Redesigning an antibody against the POTRA domain of DivIB

The target was the POTRA domain of DivIB, a cell division protein from Streptococcus pyogenes serotype M2. The site comprised a largely hydrophobic helical stretch and a nearby strand and loop bearing aromatic side chains.

Target sequence: SKKKEFSVRGNHQTNLDELIKASKVKASDYWLTLLISPGQYERPILRTIPWVKSVHLSYHFPNHFLFNVIEF

Starting antibody Fv: VH: QVQLQQSGPRLVRPSQTLSLTCAISGDSISSSARIWSWIRQSPSRGLEWLGRTVFLPNIPNKYAVSVESRITVNPDTSRNQFTLQLNSVTPEDTALYYCARIDVSEGPNTAFDYWGQGTLVTVSS VL: QSALTQPASVSGSPGQSITISCTGTSSDVGSGYYLHWYQQHPDKAPKVLLYEVSKRPSGVSSRFSGSKSGNTASLTISGLQAEDQADYHCQSVPYGMISVFGGGTKLTVL

Modelled complex:
Amino acid sequence: SKKKEFSVRGNHQTNLDELIKASKVKASDYWLTLLISPGQYERPILRTIPWVKSVHLSYHFPNHFLFNVIEF
Amino acid sequence: QVQLQQSGPRLVRPSQTLSLTCAISGDSISSSARIWSWIRQSPSRGLEWLGRTVFLPNIPNKYAVSVESRITVNPDTSRNQFTLQLNSVTPEDTALYYCARIDVSEGPNTAFDYWGQGTLVTVSS
Amino acid sequence: QSALTQPASVSGSPGQSITISCTGTSSDVGSGYYLHWYQQHPDKAPKVLLYEVSKRPSGVSSRFSGSKSGNTASLTISGLQAEDQADYHCQSVPYGMISVFGGGTKLTVL
Repeated sequence: SKKKEFSVRGNHQTNLDELIKASKVKASDYWLTLLISPGQYERPILRTIPWVKSVHLSYHFPNHFLFNVIEF
Repeated sequence: QVQLQQSGPRLVRPSQTLSLTCAISGDSISSSARIWSWIRQSPSRGLEWLGRTVFLPNIPNKYAVSVESRITVNPDTSRNQFTLQLNSVTPEDTALYYCARIDVSEGPNTAFDYWGQGTLVTVSS
Repeated sequence: QSALTQPASVSGSPGQSITISCTGTSSDVGSGYYLHWYQQHPDKAPKVLLYEVSKRPSGVSSRFSGSKSGNTASLTISGLQAEDQADYHCQSVPYGMISVFGGGTKLTVL
């Protein structure tokens, strides 16, 4: 079993830790939930970090999840 | 060894409900690391994904827009199977129907690794 | 949601290389690693041929290779053999795990 790894691309003011915290993602979440319902992690980011214009959570095999961010 | 065994009628009349069953052996419908889907195939449309069910808290089924008003997929954990119901069928629903699995237990591989044997369903008067 | 575009048919002679294209949009084929290819012989269910653009499952010949550029993925079969005569399908899994298939390509080995 592999643990989830996260990274970010496109950020300037926002760092990865802020995105993880804002997303409300937990280590105990099922991998499948992140794949099938990424919006539940993206919307809290948009609601709480005002300089994030858009965010897309995507998967990169085998255990990597990427926040693609566009800031204002 | 995972096997998906399909059953159901092969002839359905227009306006009736098409019902198919996919029985699972060697795996569990209630696994939180699987996606269970129905896919159909016709000469005119090729392969067409219809919908899927997952065994996760608060995650509803998802269906293709083309059939979402008429389709239901029901897991049955006591029988380790899942069913397709497609209401109000027309001859355009004539197709070879497959059930199929995605397994994400070793990482999110989104390819369908096991398929049922296929059921050719004809919708005709 | 539109099917991905594949040529309806492709043909080649034994020993040749052929390529089957699969074209979508920036939101499906162009968006990442969620692109798979299936081989389907007559009267059989499809079988995974390549996953995540170019990865081969155990038991799949290295004659099969895949690539992607922009919104188009390509399946290349080198050293064409009679048993390669089959239908080939591409699949994209865009955002939200909604599967989208191509229309399929019938490969004829002459």

The helical stretch ran from Trp31 to Pro38, just after Tyr30, and the strand and loop presented Tyr59, His60 and Phe61. Antibody residues are marked VH or VL and numbered sequentially along each chain; unmarked residues are the target's. All structures and binding outcomes here were predicted by computer, and none was measured. Each trial was compared with the best design so far, called the parent sequence.

Trial 1 combined VH Ile35→Leu in CDR-H1, VH Leu56→Ala in CDR-H2 and VL Tyr95→Ser in CDR-L3. The starting antibody could not be placed reliably on the target, so the original residues had no assignable contacts. Predicted binding stayed about the same. The variant's placement was also uncertain, and the parent sequence was kept.

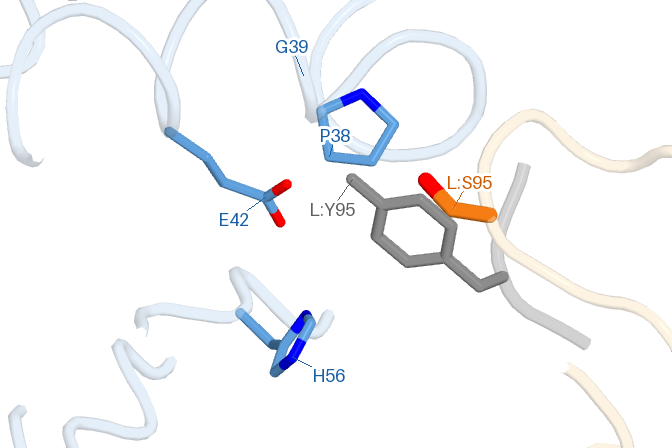
VL Tyr95→Ser is shown with the old side chain in gray, the new one in orange, and target Pro38, Gly39, Glu42 and His56 in blue. These views use one predicted model apiece and draw its polar contacts as dashes; the text counts only contacts that most of the models share.

Trial 2 made VH Arg34→Ser in CDR-H1, VH Val104→Pro in CDR-H3 and VL Tyr34→Phe in CDR-L1, again at positions without defined contacts. The set was predicted to boost binding, and the variant became the parent sequence. VH Pro104 now lay against Trp31, Leu32 and Leu35 and formed a backbone hydrogen bond to Tyr59. VL Phe34 met Leu35 and Tyr59, while VH Ser34 grazed Leu32. Proline may have stiffened the loop, and shedding a charge and a hydroxyl may have suited this oily surface, but the contributions could not be separated.

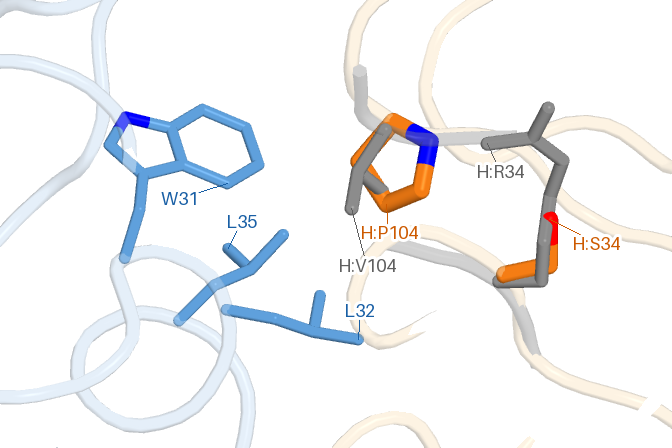
VH Val104→Pro and VH Arg34→Ser appear with target Trp31, Leu32 and Leu35, the old binder superimposed on the new pose.

Trial 3 tested VL Phe34→Val alone, removing the ring that rested on Leu35 and Tyr59. By the model, this variant was probably less likely to bind, and it was set aside. Valine only brushed Tyr59, although VH Thr110 gained contact with that residue. The shorter side chain seemed unable to span helix and strand.

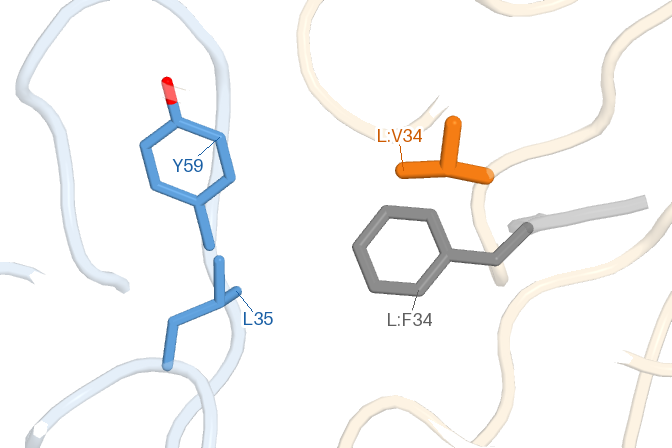
VL Phe34→Val is shown with target Leu35 and Tyr59.

Trial 4 introduced VH Pro104→Trp, VH Glu106→Ile and, in CDR-L3, VL Met97→Ile. The proline had bridged the helix and Tyr59, the glutamate had skimmed Phe61, and the methionine had covered Leu35 and Ile36. These mutations were expected to hurt and were dropped. Tryptophan reached as far as Phe65 but lacked the backbone hydrogen bond. VH Ile106 found no steady partner, and VL Ile97 kept methionine's contacts. The wider packing may not have repaid the loss of proline's backbone geometry.

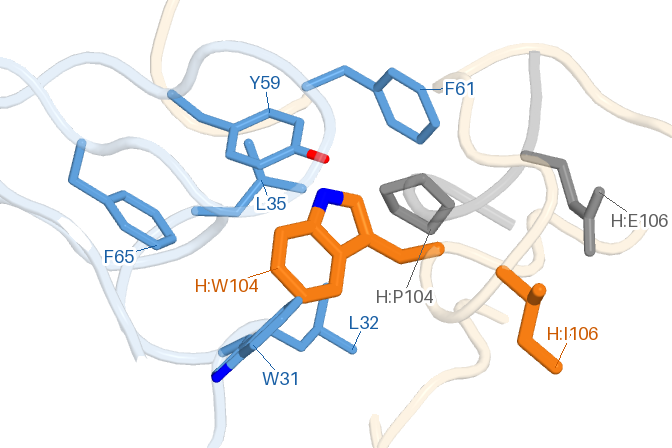
VH Pro104→Trp and VH Glu106→Ile appear with target Trp31, Leu32, Leu35, Tyr59, Phe61 and Phe65.

Trial 5 made VH Gly107→Leu in CDR-H3, where glycine had only marginal contact with Phe61. The mutation was expected to help and entered the parent sequence. Leucine packed against Phe61, presumably burying aromatic surface that glycine, having no side chain, left exposed. Because nothing else was mutated, the gain belonged to this position.

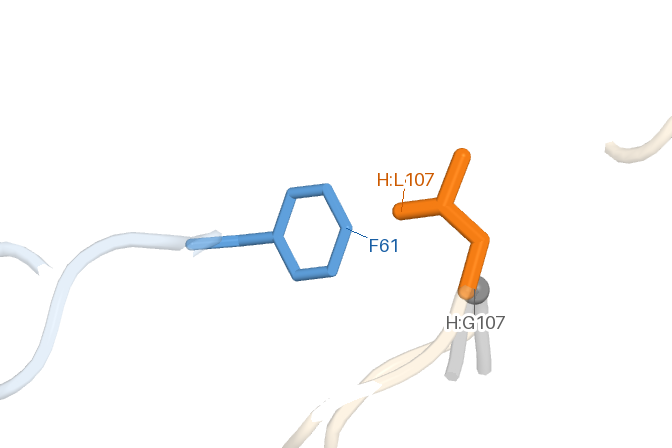
VH Gly107→Leu is shown with target Phe61.

Trial 6 joined VH Ile35→Leu, VH Pro57→Met in CDR-H2 and VL Gly96→Leu. The isoleucine had contacted Leu32 and Ile36, the proline had rested on Tyr30, and the glycine had lightly touched Leu35 and Ile36. Binding was predicted to diminish sharply, so the parent sequence stood. No reliable pose remained to explain the loss, though replacing either proline or glycine can reshape a loop.

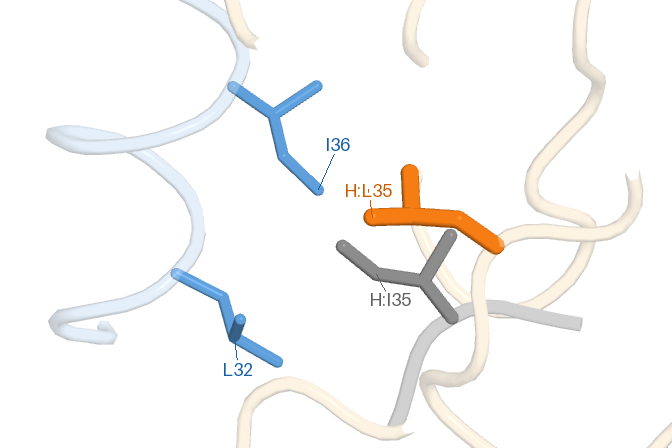
VH Ile35→Leu is shown with target Leu32 and Ile36.

Trial 7 comprised VH Ala33→Ser, VH Pro104→Met and the reversion VL Phe34→Tyr. The alanine had grazed Leu32, while the other two had both engaged Leu35 and Tyr59. The model made this variant less likely to bind, and it was discarded. Methionine lost proline's Trp31 contact and hydrogen bond, and VL Tyr34 traded packing for a hydrogen bond to the Tyr59 backbone. CDR-H2 gained contacts with Thr33 and Ile36, but other residues let go of Trp31, His60 and Gly39. Disturbed packing around Trp31 and Leu35 was a plausible cause.

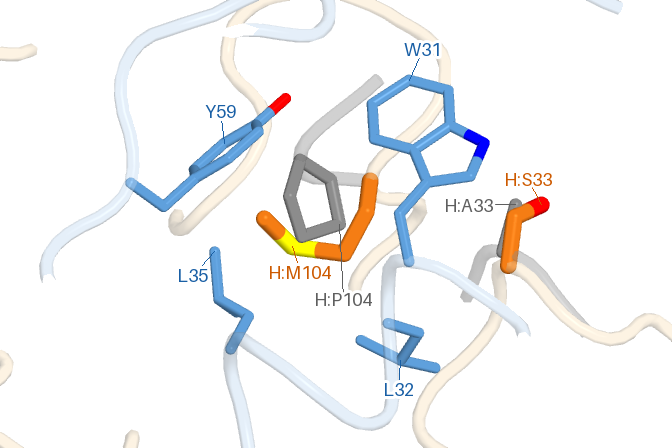
VH Pro104→Met and VH Ala33→Ser appear with target Trp31, Leu32, Leu35 and Tyr59.

Trial 8 made VH Arg52→Val, VH Pro104→Tyr and VL Met97→Arg. All three original residues had touched the helix: arginine at Ile36, proline at Trp31, Leu32 and Leu35, and methionine at Leu35 and Ile36. The combination was expected to hurt greatly and was not kept. The antibody could no longer be placed with confidence. A charge beside hydrophobic residues or a bulky ring in proline's place could have been responsible.

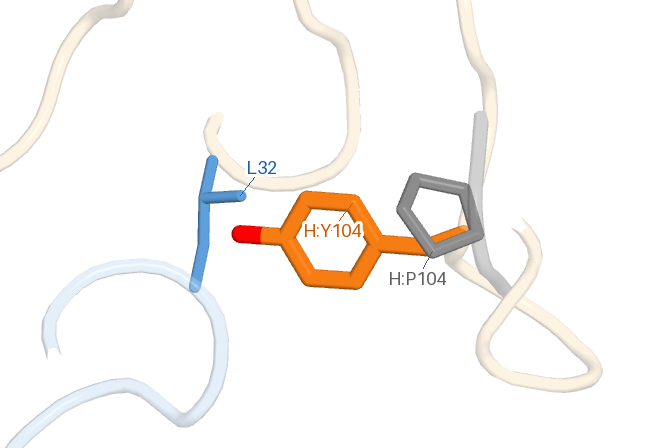
VH Pro104→Tyr appears with target Leu32, the old binder superimposed on the new pose.

Trial 9 tested VH Leu56→Val, VH Pro104→Leu and VH Asn109→Val. The leucine had contacted Tyr30 and Leu32, the proline the helix and Tyr59, and the asparagine Phe61. Little change in binding was predicted, and the parent sequence was retained. The pose shifted: VH Leu104 held only Leu32 and VH Val109 had no steady contact, while VH Val56 and VH Val54 both met Leu32 and Ile36. New packing by CDR-H2 may have offset the losses in CDR-H3.

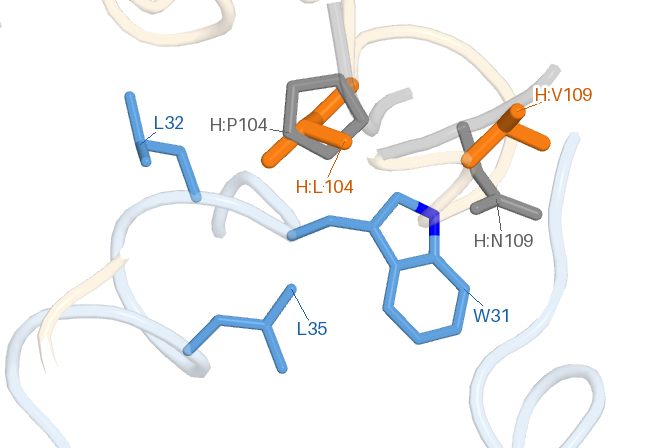
VH Pro104→Leu and VH Asn109→Val appear with target Trp31, Leu32 and Leu35, the old binder superimposed on the new pose.

Trial 10 brought together VH Ala33→Ser, VH Asn109→Thr and VL Tyr95→Ser. The alanine had brushed Leu32 and the asparagine had lain against Phe61. The tyrosine had packed against Pro38 and Glu42, with hydrogen bonds to Glu42 and the Gly39 backbone. The mutations were predicted to boost binding, and all three passed into the parent sequence. VH Ser33 and VH Thr109 kept their predecessors' contacts, VL Ser95 barely reached Pro38, and VH Val54 replaced VH Arg52 against Ile36. These contacts did not explain the gain, but the tyrosine's hydrogen bonds appeared dispensable.

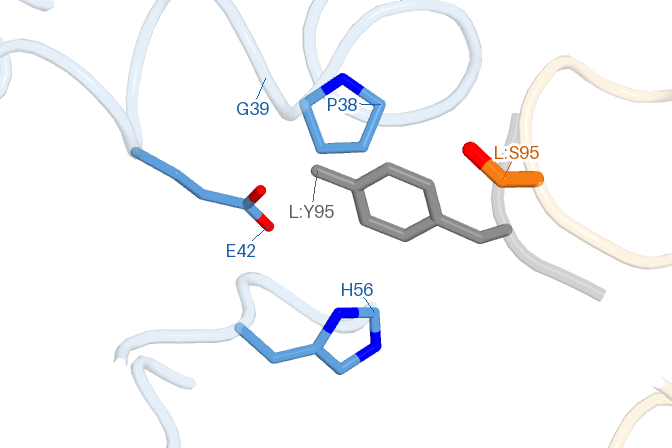
VL Tyr95→Ser is shown with target Pro38, Gly39, Glu42 and His56.

Trial 11 made the single mutation VH Ile35→Phe, at a residue seated on Leu32 and Ile36. By the model, the variant was far less likely to bind, and isoleucine stayed. Phenylalanine touched the same pair, but VH Val54 lost Ile36 and VH Pro57 lost Tyr30, while VH Ile59 gained packing on Ile36 and VH Ser32 gained hydrogen bonds to Tyr30. The larger ring probably pushed its neighbours out of a better fit.

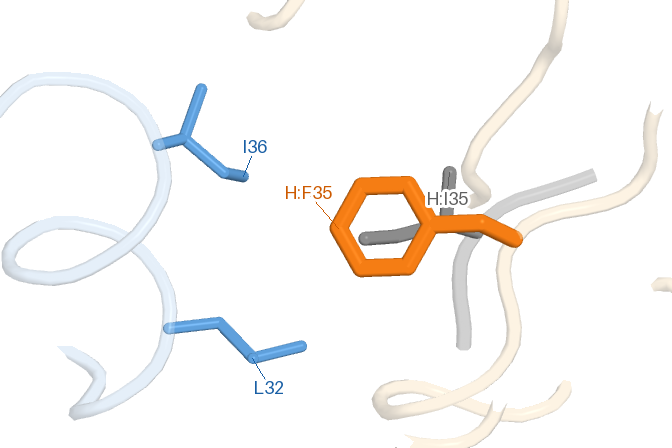
VH Ile35→Phe is shown with target Leu32 and Ile36.

Trial 12 combined VH Leu56→Val, VH Pro57→Met and VH Pro104→Leu. The first two residues had shared Tyr30, and the third had linked the helix to Tyr59. A large fall in binding was predicted, leaving the parent sequence unchanged. No dependable pose emerged. Since the other two mutations had been tolerated in trial 9, suspicion fell on VH Pro57→Met, although the sequence backgrounds differed.

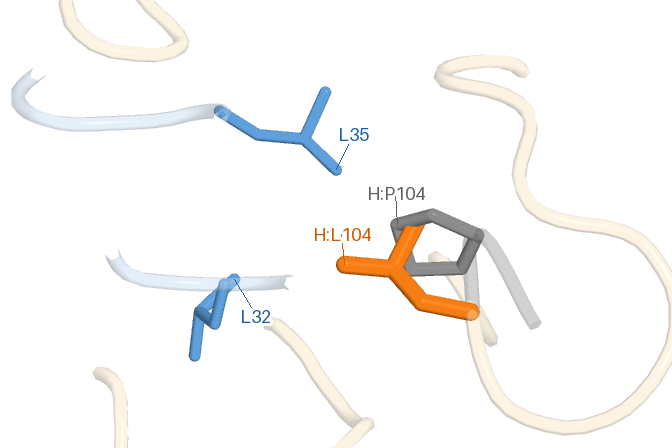
VH Pro104→Leu appears with target Leu32 and Leu35, the old binder superimposed on the new pose.

Trial 13 tested VL Tyr33→Leu in CDR-L1, where tyrosine had packed against His60 and hydrogen bonded to the Tyr59 backbone. The mutation was expected neither to help nor to hurt appreciably, and it was not adopted. Leucine only grazed His60, and VL Phe34 lost Leu35. The tyrosine's interactions apparently added little on balance.

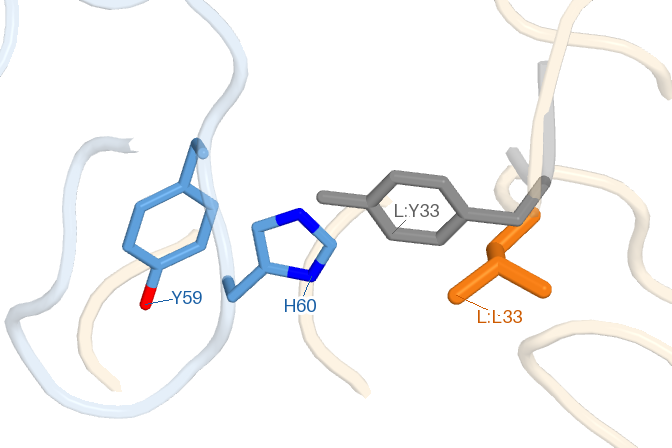
VL Tyr33→Leu is shown with target Tyr59 and His60.

Trial 14 introduced VH Pro57→Met, VH Glu106→Val and VH Thr110→Met. The proline had rested on Tyr30, while the glutamate and threonine had skimmed Phe61 and Leu35, respectively. The set was predicted to diminish binding greatly and was rejected. VH Met110 packed against Leu35 and Tyr59, but VL Phe34 and VL Met97 both lost Leu35, suggesting crowding. VH Val106 remained marginal, and VH Met57 had no steady contact. Every variant carrying VH Pro57→Met had fared much worse, though it was never tested alone.

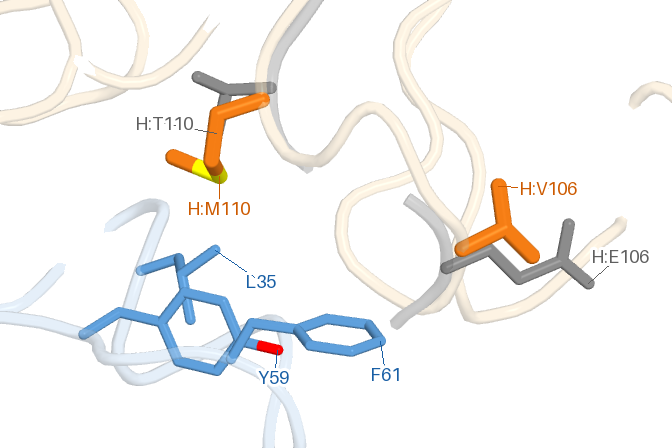
VH Thr110→Met and VH Glu106→Val appear with target Leu35, Tyr59 and Phe61.

The best design came from trial 10. It carried Ala33→Ser, Arg34→Ser, Val104→Pro, Gly107→Leu and Asn109→Thr in VH, with Tyr34→Phe and Tyr95→Ser in VL. By the model, it was far more likely to bind than the starting antibody, and its interface was predicted with moderate confidence.

Final sequence: VH: QVQLQQSGPRLVRPSQTLSLTCAISGDSISSSSSIWSWIRQSPSRGLEWLGRTVFLPNIPNKYAVSVESRITVNPDTSRNQFTLQLNSVTPEDTALYYCARIDPSELPTTAFDYWGQGTLVTVSS VL: QSALTQPASVSGSPGQSITISCTGTSSDVGSGYFLHWYQQHPDKAPKVLLYEVSKRPSGVSSRFSGSKSGNTASLTISGLQAEDQADYHCQSVPSGMISVFGGGTKLTVL

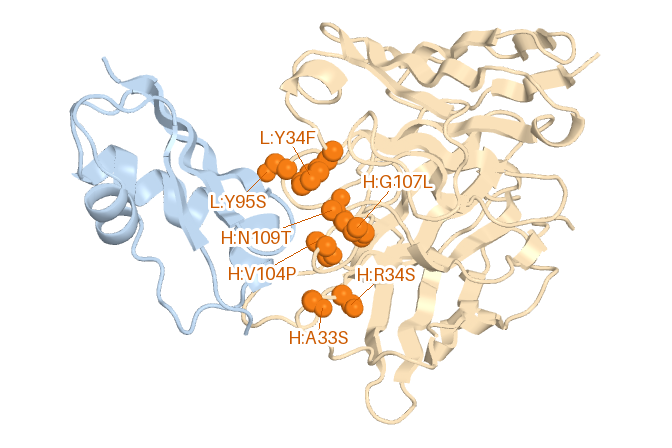
The final complex is shown with the target in pale blue, the antibody in pale orange and the side chains that differ from the start as orange spheres.

The predictions favored closely fitted hydrophobic side chains across both parts of the site. Proline at VH 104 and, less certainly, phenylalanine at VL 34 suited the span from the helix to Tyr59, and leucine at VH 107 covered Phe61. VH Ile35, VH Val54, VH Leu56 and VL Met97 together covered Leu32, Leu35 and Ile36, while VH Pro57 appeared worth preserving against Tyr30. Small polar residues sufficed at VH 33, 34 and 109 and at VL 95. The predictions argued most directly against phenylalanine at VH 35. On the weaker evidence of combined mutations, they also disfavored methionine at VH 57 or 110, aromatic residues or methionine at VH 104, and arginine at VL 97.